# Mutating a minibinder against a Bacillales Cof-subfamily hydrolase

The target was a Cof-subfamily hydrolase (HAD superfamily, subfamily IIB) from Bacillales.

Target sequence: MKVRALFIDMDGTLLNPSNTISCRNKKAIYRLINQGVKVFLATGRHYEVTVPYHKEMELKTPMICLNGAAIHDAVTGKIIQKKPVQLNEDKFHQLTADDPCNVLIHTPKGLYCKKSNEEIEYWTKVGQTPPRYIGDLRHADYQDVLKYSVRTGTQSPELSAQFKKEARIVEWNDGFEIMAPNVSKWEAIKSILHPFRISPNEAVAIGDGPNDIEMLRHVGTGVAMGNASNEVKAAADFVTGHHENDGLAEFIEHYLHISYESFVI

Starting minibinder: MPSPRDRLIAALAAARDEYSRRHGIELNGDPSERATEEDVAEAERLLARLERGEGDAFEILLQLRDVRRRHDR

All structures and binding effects described here were computed, and none was measured.

## Step 1: Phe58→Ala and Arg65→Leu

Together, Phe58→Ala and Arg65→Leu were predicted to be strongly deleterious. In binder helix 3, Phe58 had packed against target Phe251, His254 and Ile258. Arg65 had hydrogen-bonded to target Thr221 and the Gly220 backbone while lying against Asp237 and Phe238. The variant had no reliable pose, and either loss could have been responsible. The starting design remained the parent sequence.

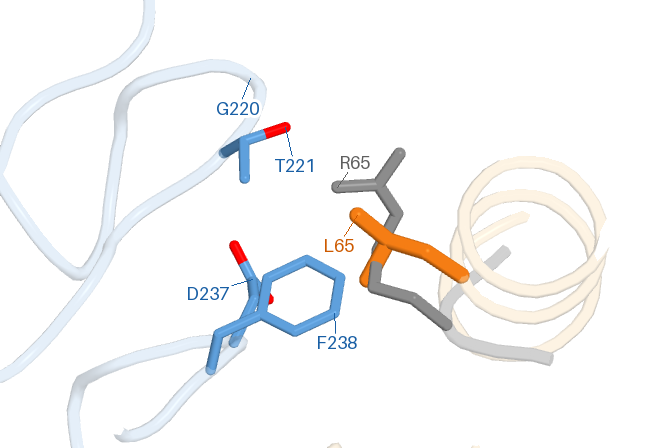
Arg65→Leu near target Gly220, Thr221, Asp237 and Phe238, with the old side chain gray, the new one orange and target residues blue. Each close-up shows one of several predicted models, with close polar atoms joined by dashes; the text goes by what most predictions agree on, which may be fewer bonds.

## Step 2: Arg65→Phe

Arg65→Phe on its own was predicted to be highly deleterious and was dropped. No binding mode could be assigned with confidence. Phenylalanine offers bulk but neither charge nor side-chain hydrogen bonds, suggesting that this site needed arginine's polar tip.

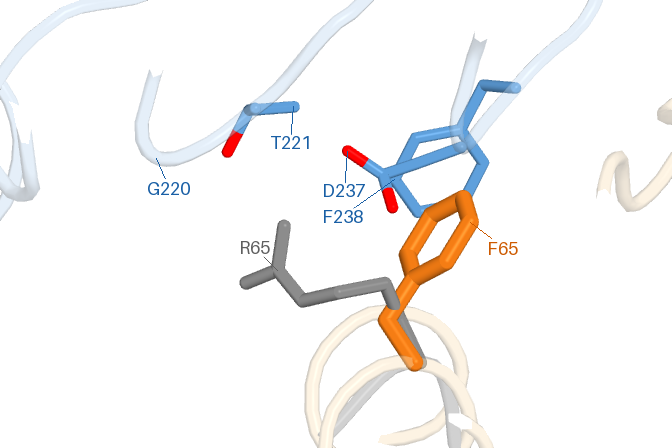
Arg65→Phe, overlaid on the earlier pose, with target Gly220, Thr221, Asp237 and Phe238.

## Step 3: Asn28→Leu

The prediction for Asn28→Leu was also strongly deleterious, so asparagine stayed. From a binder loop, Asn28 had hydrogen-bonded to the backbone of target Lys233 and Ala236, and paired main chain to main chain with Asp237. Leucine lacks the amide for those side-chain bonds, which may explain why the pose became uncertain.

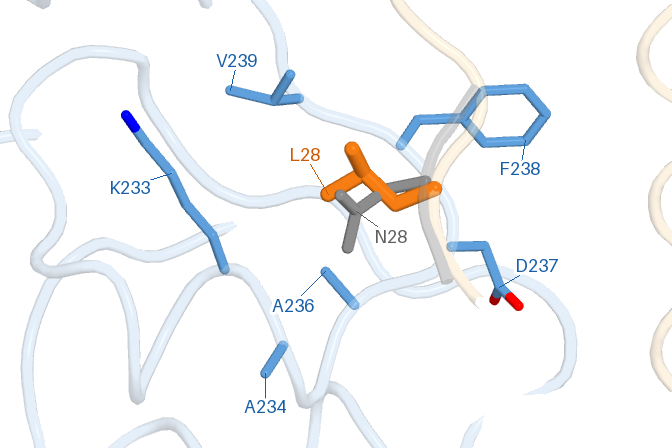
Asn28→Leu beside target Lys233, Ala236, Asp237, Phe238 and Val239.

## Step 4: Glu26→Leu

Glu26→Leu, in the same loop, was predicted to be deleterious and was not kept. Both residues made the same backbone hydrogen bond with target Val239, so the contacts did not explain the decline.

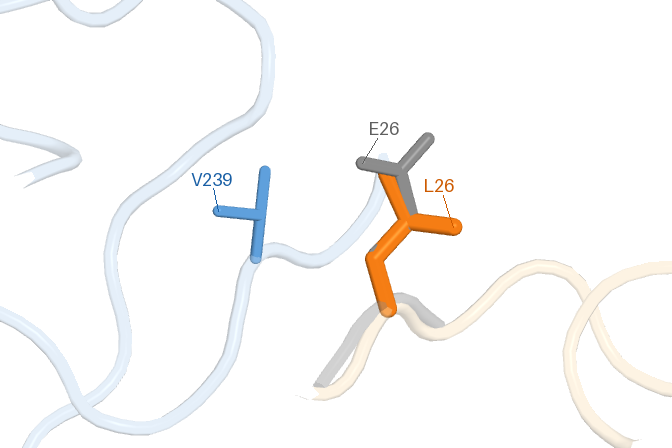
Glu26→Leu next to target Val239.

## Step 5: Ile25→Ser

Ile25→Ser had a large deleterious effect in the prediction and was discarded. The isoleucine had nestled among target Phe238, Thr240, Glu250, Phe251 and His254. Small, polar serine probably could not fill this partly aromatic pocket, and no convincing complex emerged.

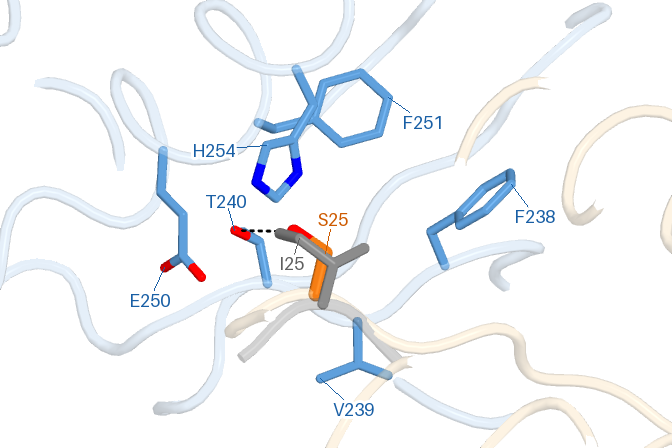
Ile25→Ser among target Phe238, Thr240, Glu250, Phe251 and His254.

## Step 6: Asp56→Glu

Asp56→Glu was predicted to be beneficial and entered the parent sequence. This loop residue kept its hydrogen bond to target His257 and now also touched Ile258. Elsewhere, binder Glu59 met Ile258, and binder His23 gained a backbone hydrogen bond to target His254. The longer reach may have outweighed the nearby negative charge of target Glu261.

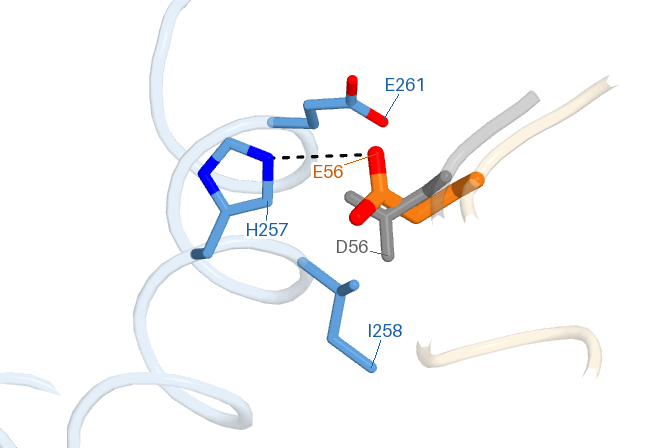
Asp56→Glu with target His257, Ile258 and Glu261.

## Step 7: Arg69→Lys

A beneficial effect was predicted for Arg69→Lys, which was carried forward. In the parent sequence, this helix 3 arginine had bonded to the backbone of target Arg217 and Val219 and formed a salt bridge with Asp237. Lysine kept the bridge, packed against Asp237 and bonded to the Gly220 backbone instead. Its compact tip perhaps fitted better, although binder His23 lost its new hydrogen bond.

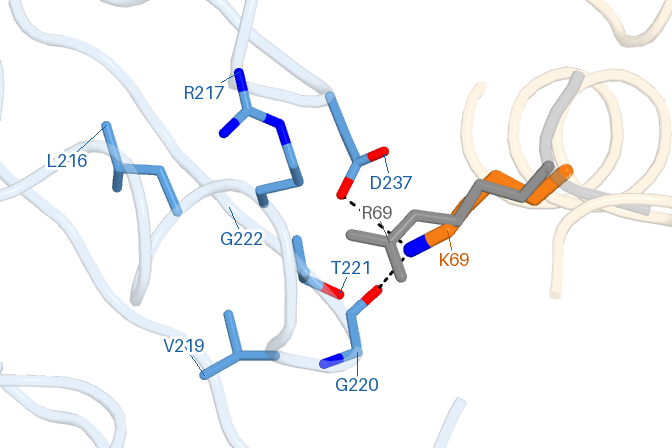
Arg69→Lys near target Arg217, Val219, Gly220 and Asp237.

## Step 8: Arg22→Lys

Arg22→Lys was predicted to be neutral, and the parent sequence stayed unchanged. Neither side chain at this helix 1 position engaged the target consistently, and the charge was conserved.

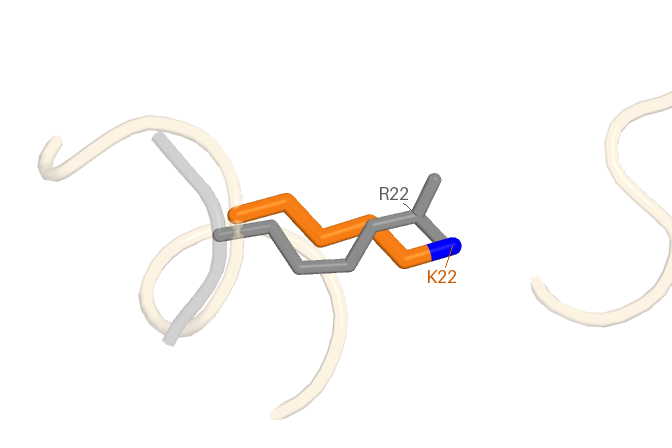
Arg22→Lys, with no target residue close enough to draw.

## Step 9: Glu26→Ala, Ser32→Gly and Arg65→Lys

The combination of Glu26→Ala, Ser32→Gly and Arg65→Lys was predicted to be beneficial, and all three were adopted. Ala26 preserved the backbone bond with target Val239, while loop position 32 had no lasting target contact before or after. Lys65 retained arginine's contacts with target Thr221, Asp237 and Phe238, added packing against Thr221 and restored the Gly220 backbone bond that the parent sequence lacked. Binder Asn28 switched a hydrogen bond from target Lys233 to Ala234. The gain could not be assigned to any one mutation.

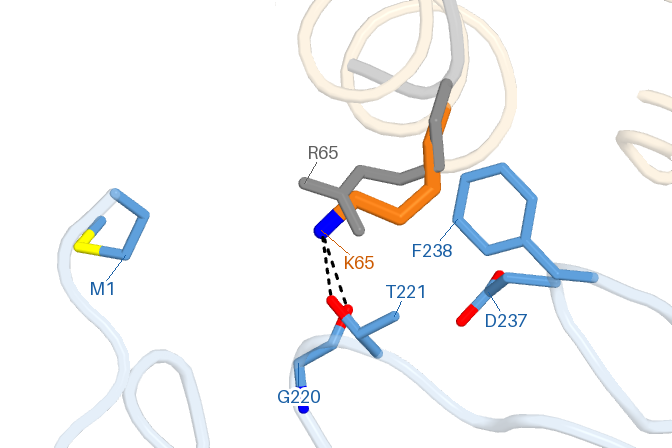
Arg65→Lys with target Gly220, Thr221, Asp237 and Phe238.

## Step 10: Glu56→Asp

Reverting with Glu56→Asp was predicted to be deleterious, so glutamate was retained. Aspartate still bonded to target His257 and still sat near Glu261, but no longer reached Ile258. Binder Asn28 also shifted. The result supported the idea that the extra methylene mattered.

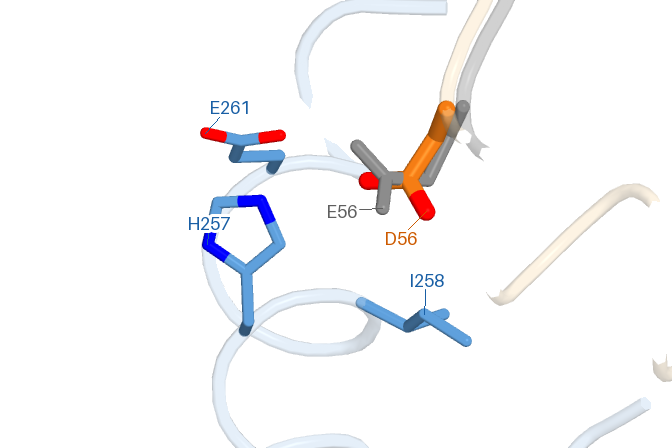
Glu56→Asp beside target His257, Ile258 and Glu261.

## Step 11: Tyr19→Phe, Glu56→Pro and Phe58→Val

Tyr19→Phe, Glu56→Pro and Phe58→Val were jointly predicted to be very deleterious, and none was kept. In helix 1, Tyr19 had packed against and hydrogen-bonded to target His254, whereas phenylalanine met Tyr255. Pro56 traded target His257 and Ile258 for Phe263. Val58 touched only Tyr255, giving up target Phe251, His254 and Ile258. The binder's hold on this helix appeared to have slipped, though the individual effects were inseparable.

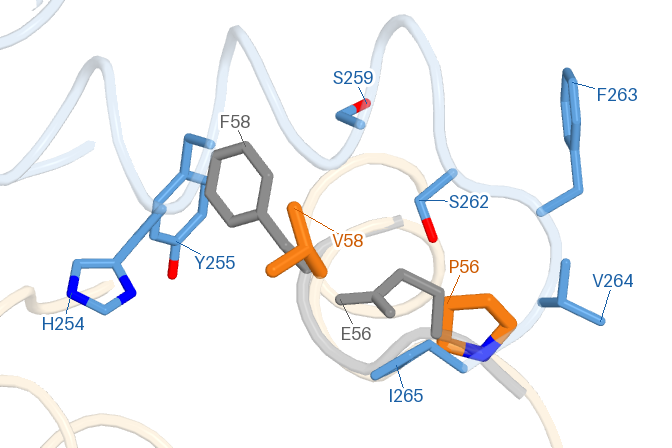
Phe58→Val and Glu56→Pro near target His254, Tyr255 and Phe263.

## Step 12: Glu59→Gly

Glu59→Gly came out as deleterious in the prediction and was set aside. Glutamate had rested against target Ile258, which glycine only grazed, and binder Leu62 lost contact with target Tyr255. Glycine may also have destabilized helix 3.

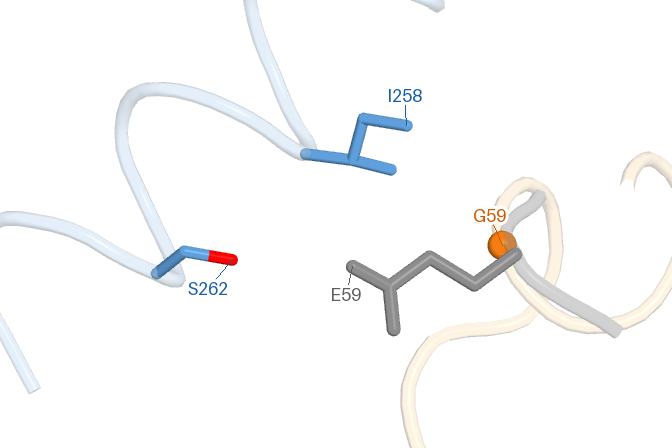
Glu59→Gly with target Ile258 and Ser262.

## Step 13: Asn28→Leu

In the updated parent sequence, Asn28→Leu was predicted to be deleterious, though less severely than in step 3, and was rejected. Leucine kept the main-chain bond with target Asp237 and packed against Lys233, Asp237, Phe238 and Val239, but lost the bonds to the Ala234 and Ala236 backbone. Binder Gly24 and Arg73 gained polar contacts. Apparently neither these nor the packing made up for the amide.

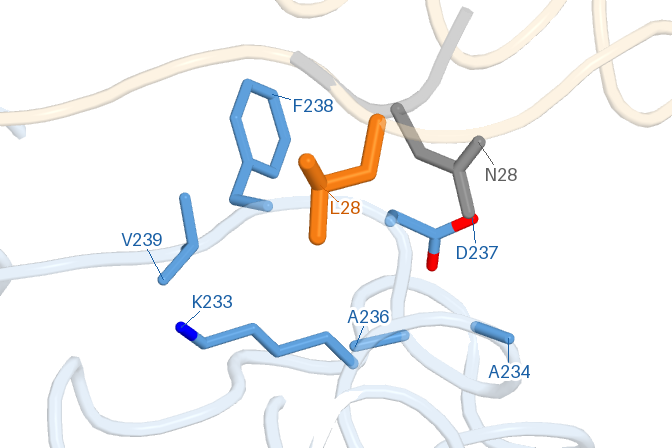
Asn28→Leu among target Lys233, Ala234, Ala236, Asp237, Phe238 and Val239.

## Step 14: Ala26→Gln

A deleterious effect was predicted for Ala26→Gln, and alanine stayed. The backbone bond with target Val239 persisted, and glutamine added no contact. Binder Asn28 moved its hydrogen bond from target Ala234 to Lys233, but the contacts offered no clear cause.

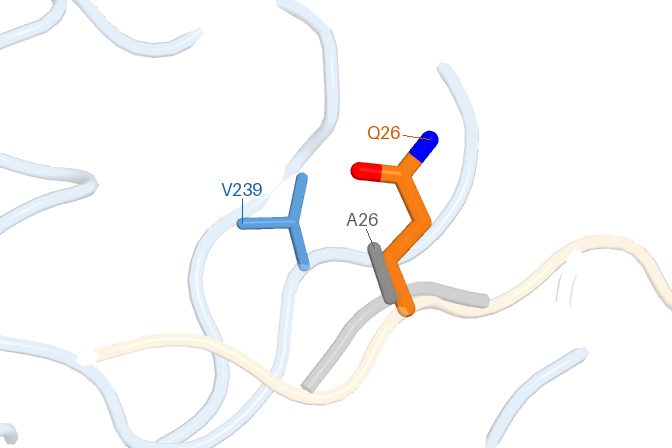
Ala26→Gln next to target Val239.

## Step 15: Leu27→His and Arg68→Ile

Pairing Leu27→His with Arg68→Ile was predicted to be severely deleterious, and both were dropped. Loop residue Leu27 had packed against target Phe238, and Arg68 in helix 3 had formed a salt bridge with target Asp237. The variant could not be placed confidently. Added polarity beside the ring, the lost charge, or both could have been the cause.

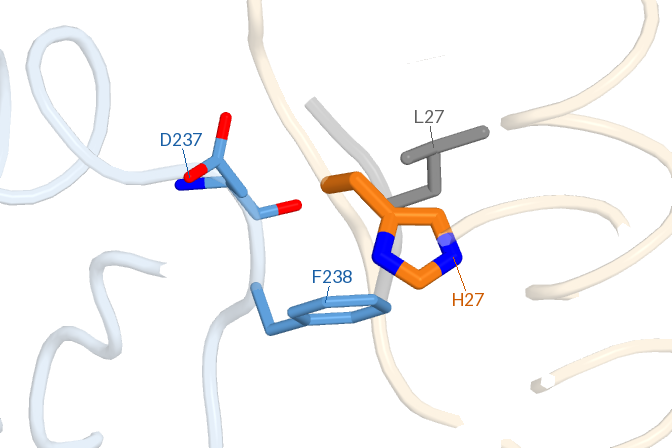
Leu27→His near target Asp237 and Phe238.

## Step 16: Lys65→Glu

Lys65→Glu was predicted to be strongly deleterious and was not adopted. Lysine had bonded to target Thr221 and the Gly220 backbone, but the glutamate variant gave no dependable pose. A carboxylate cannot donate those hydrogen bonds and was probably repelled by target Asp237.

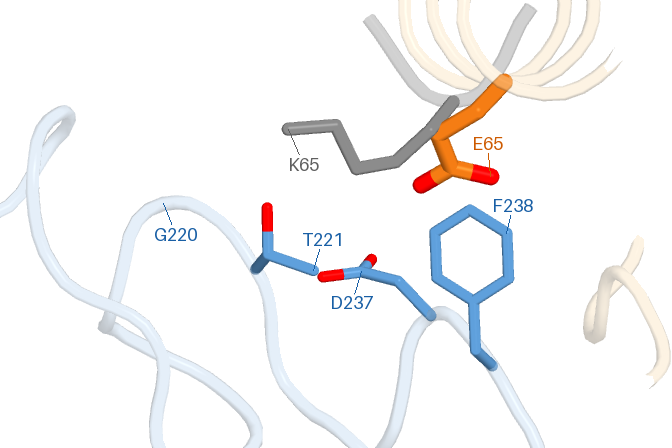
Lys65→Glu with target Gly220, Thr221, Asp237 and Phe238.

## Step 17: Arg52→Ala and Asp72→Leu

Arg52→Ala and Asp72→Leu were together predicted to be beneficial and joined the parent sequence. Neither position 52 in helix 2 nor position 72 in the tail held a persistent target contact before or after, so the interface did not explain the gain.

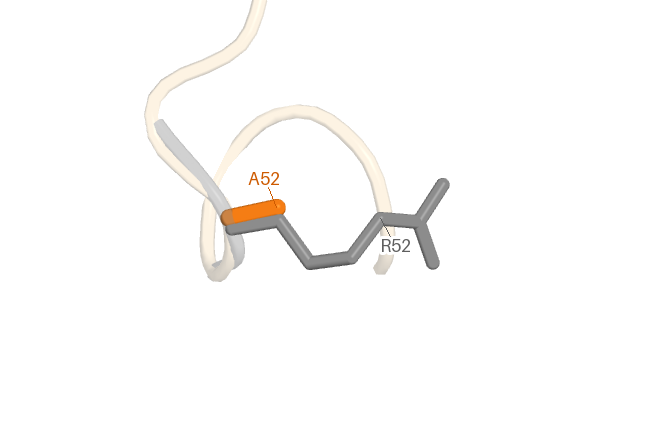
Arg52→Ala, with no target residue near enough to show.

## Step 18: Ile25→Val and Arg73→Leu

For Ile25→Val with Arg73→Leu, the predicted effect was large and deleterious, leaving the parent sequence as it was. Valine still touched target Phe238, Glu250, Phe251 and His254 but missed Thr240. Terminal Arg73 had only brushed target His218, and leucine made no stable contact. An underfilled pocket would agree with step 5, although the valine was never tested alone.

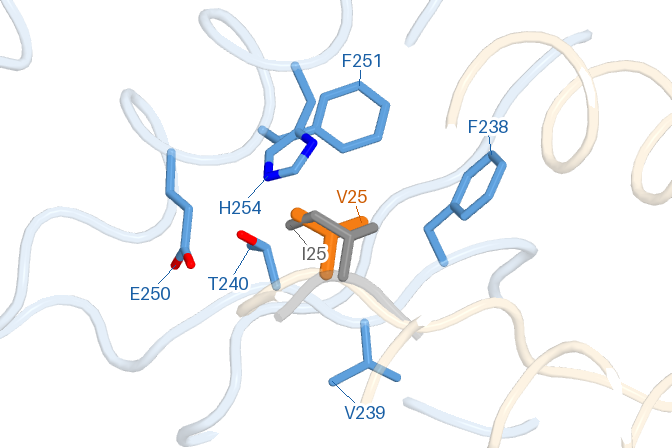
Ile25→Val among target Phe238, Thr240, Glu250, Phe251 and His254.

## The resulting design

The best design came from step 17 and carried Glu26→Ala, Ser32→Gly, Arg52→Ala, Asp56→Glu, Arg65→Lys, Arg69→Lys and Asp72→Leu. It was predicted to be far better than the start, with a confidently modelled interface.

Final sequence: MPSPRDRLIAALAAARDEYSRRHGIALNGDPGERATEEDVAEAERLLARLEAGEGEAFEILLQLKDVRKRHLR

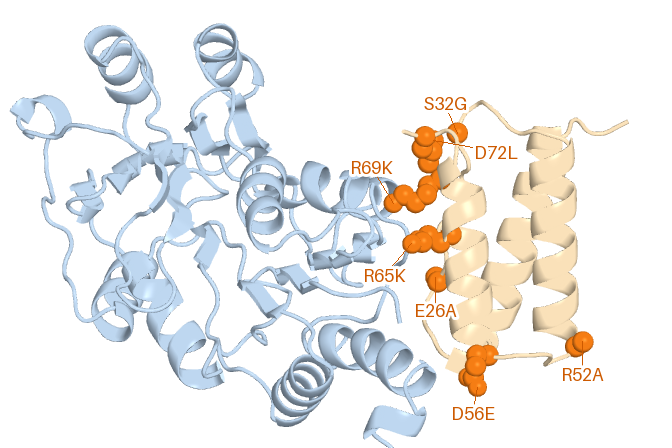
The final complex, with the target pale blue, the binder pale orange and side chains that differ from the start as orange spheres.

## What the target wants from a binder

The predictions favored substantial hydrophobic side chains over target Phe238, Phe251, His254, Tyr255 and Ile258. Binder Ile25 and Phe58 supplied these, supported by Leu27, Leu61 and Leu62, while Tyr19 and His23 lay against target His254. Every variant that shrank position 25 or 58 fared much worse, though only Ile25→Ser was tested alone.

Around target Asp237 and the Val219–Thr221 backbone, the predictions favored positively charged hydrogen-bond donors: binder Lys65, Arg68 and Lys69. Aromatic or acidic residues at position 65 were strongly disfavored.

Along the target's Ala234–Val239 stretch, they favored an asparagine amide over leucine at binder position 28. Position 26 bonded through its backbone, and neither leucine nor glutamine helped there. At the edge near target Ile258, glutamate was preferred to aspartate at binder position 56 and to glycine at 59, although neither glutamate was among the final model's steady contacts.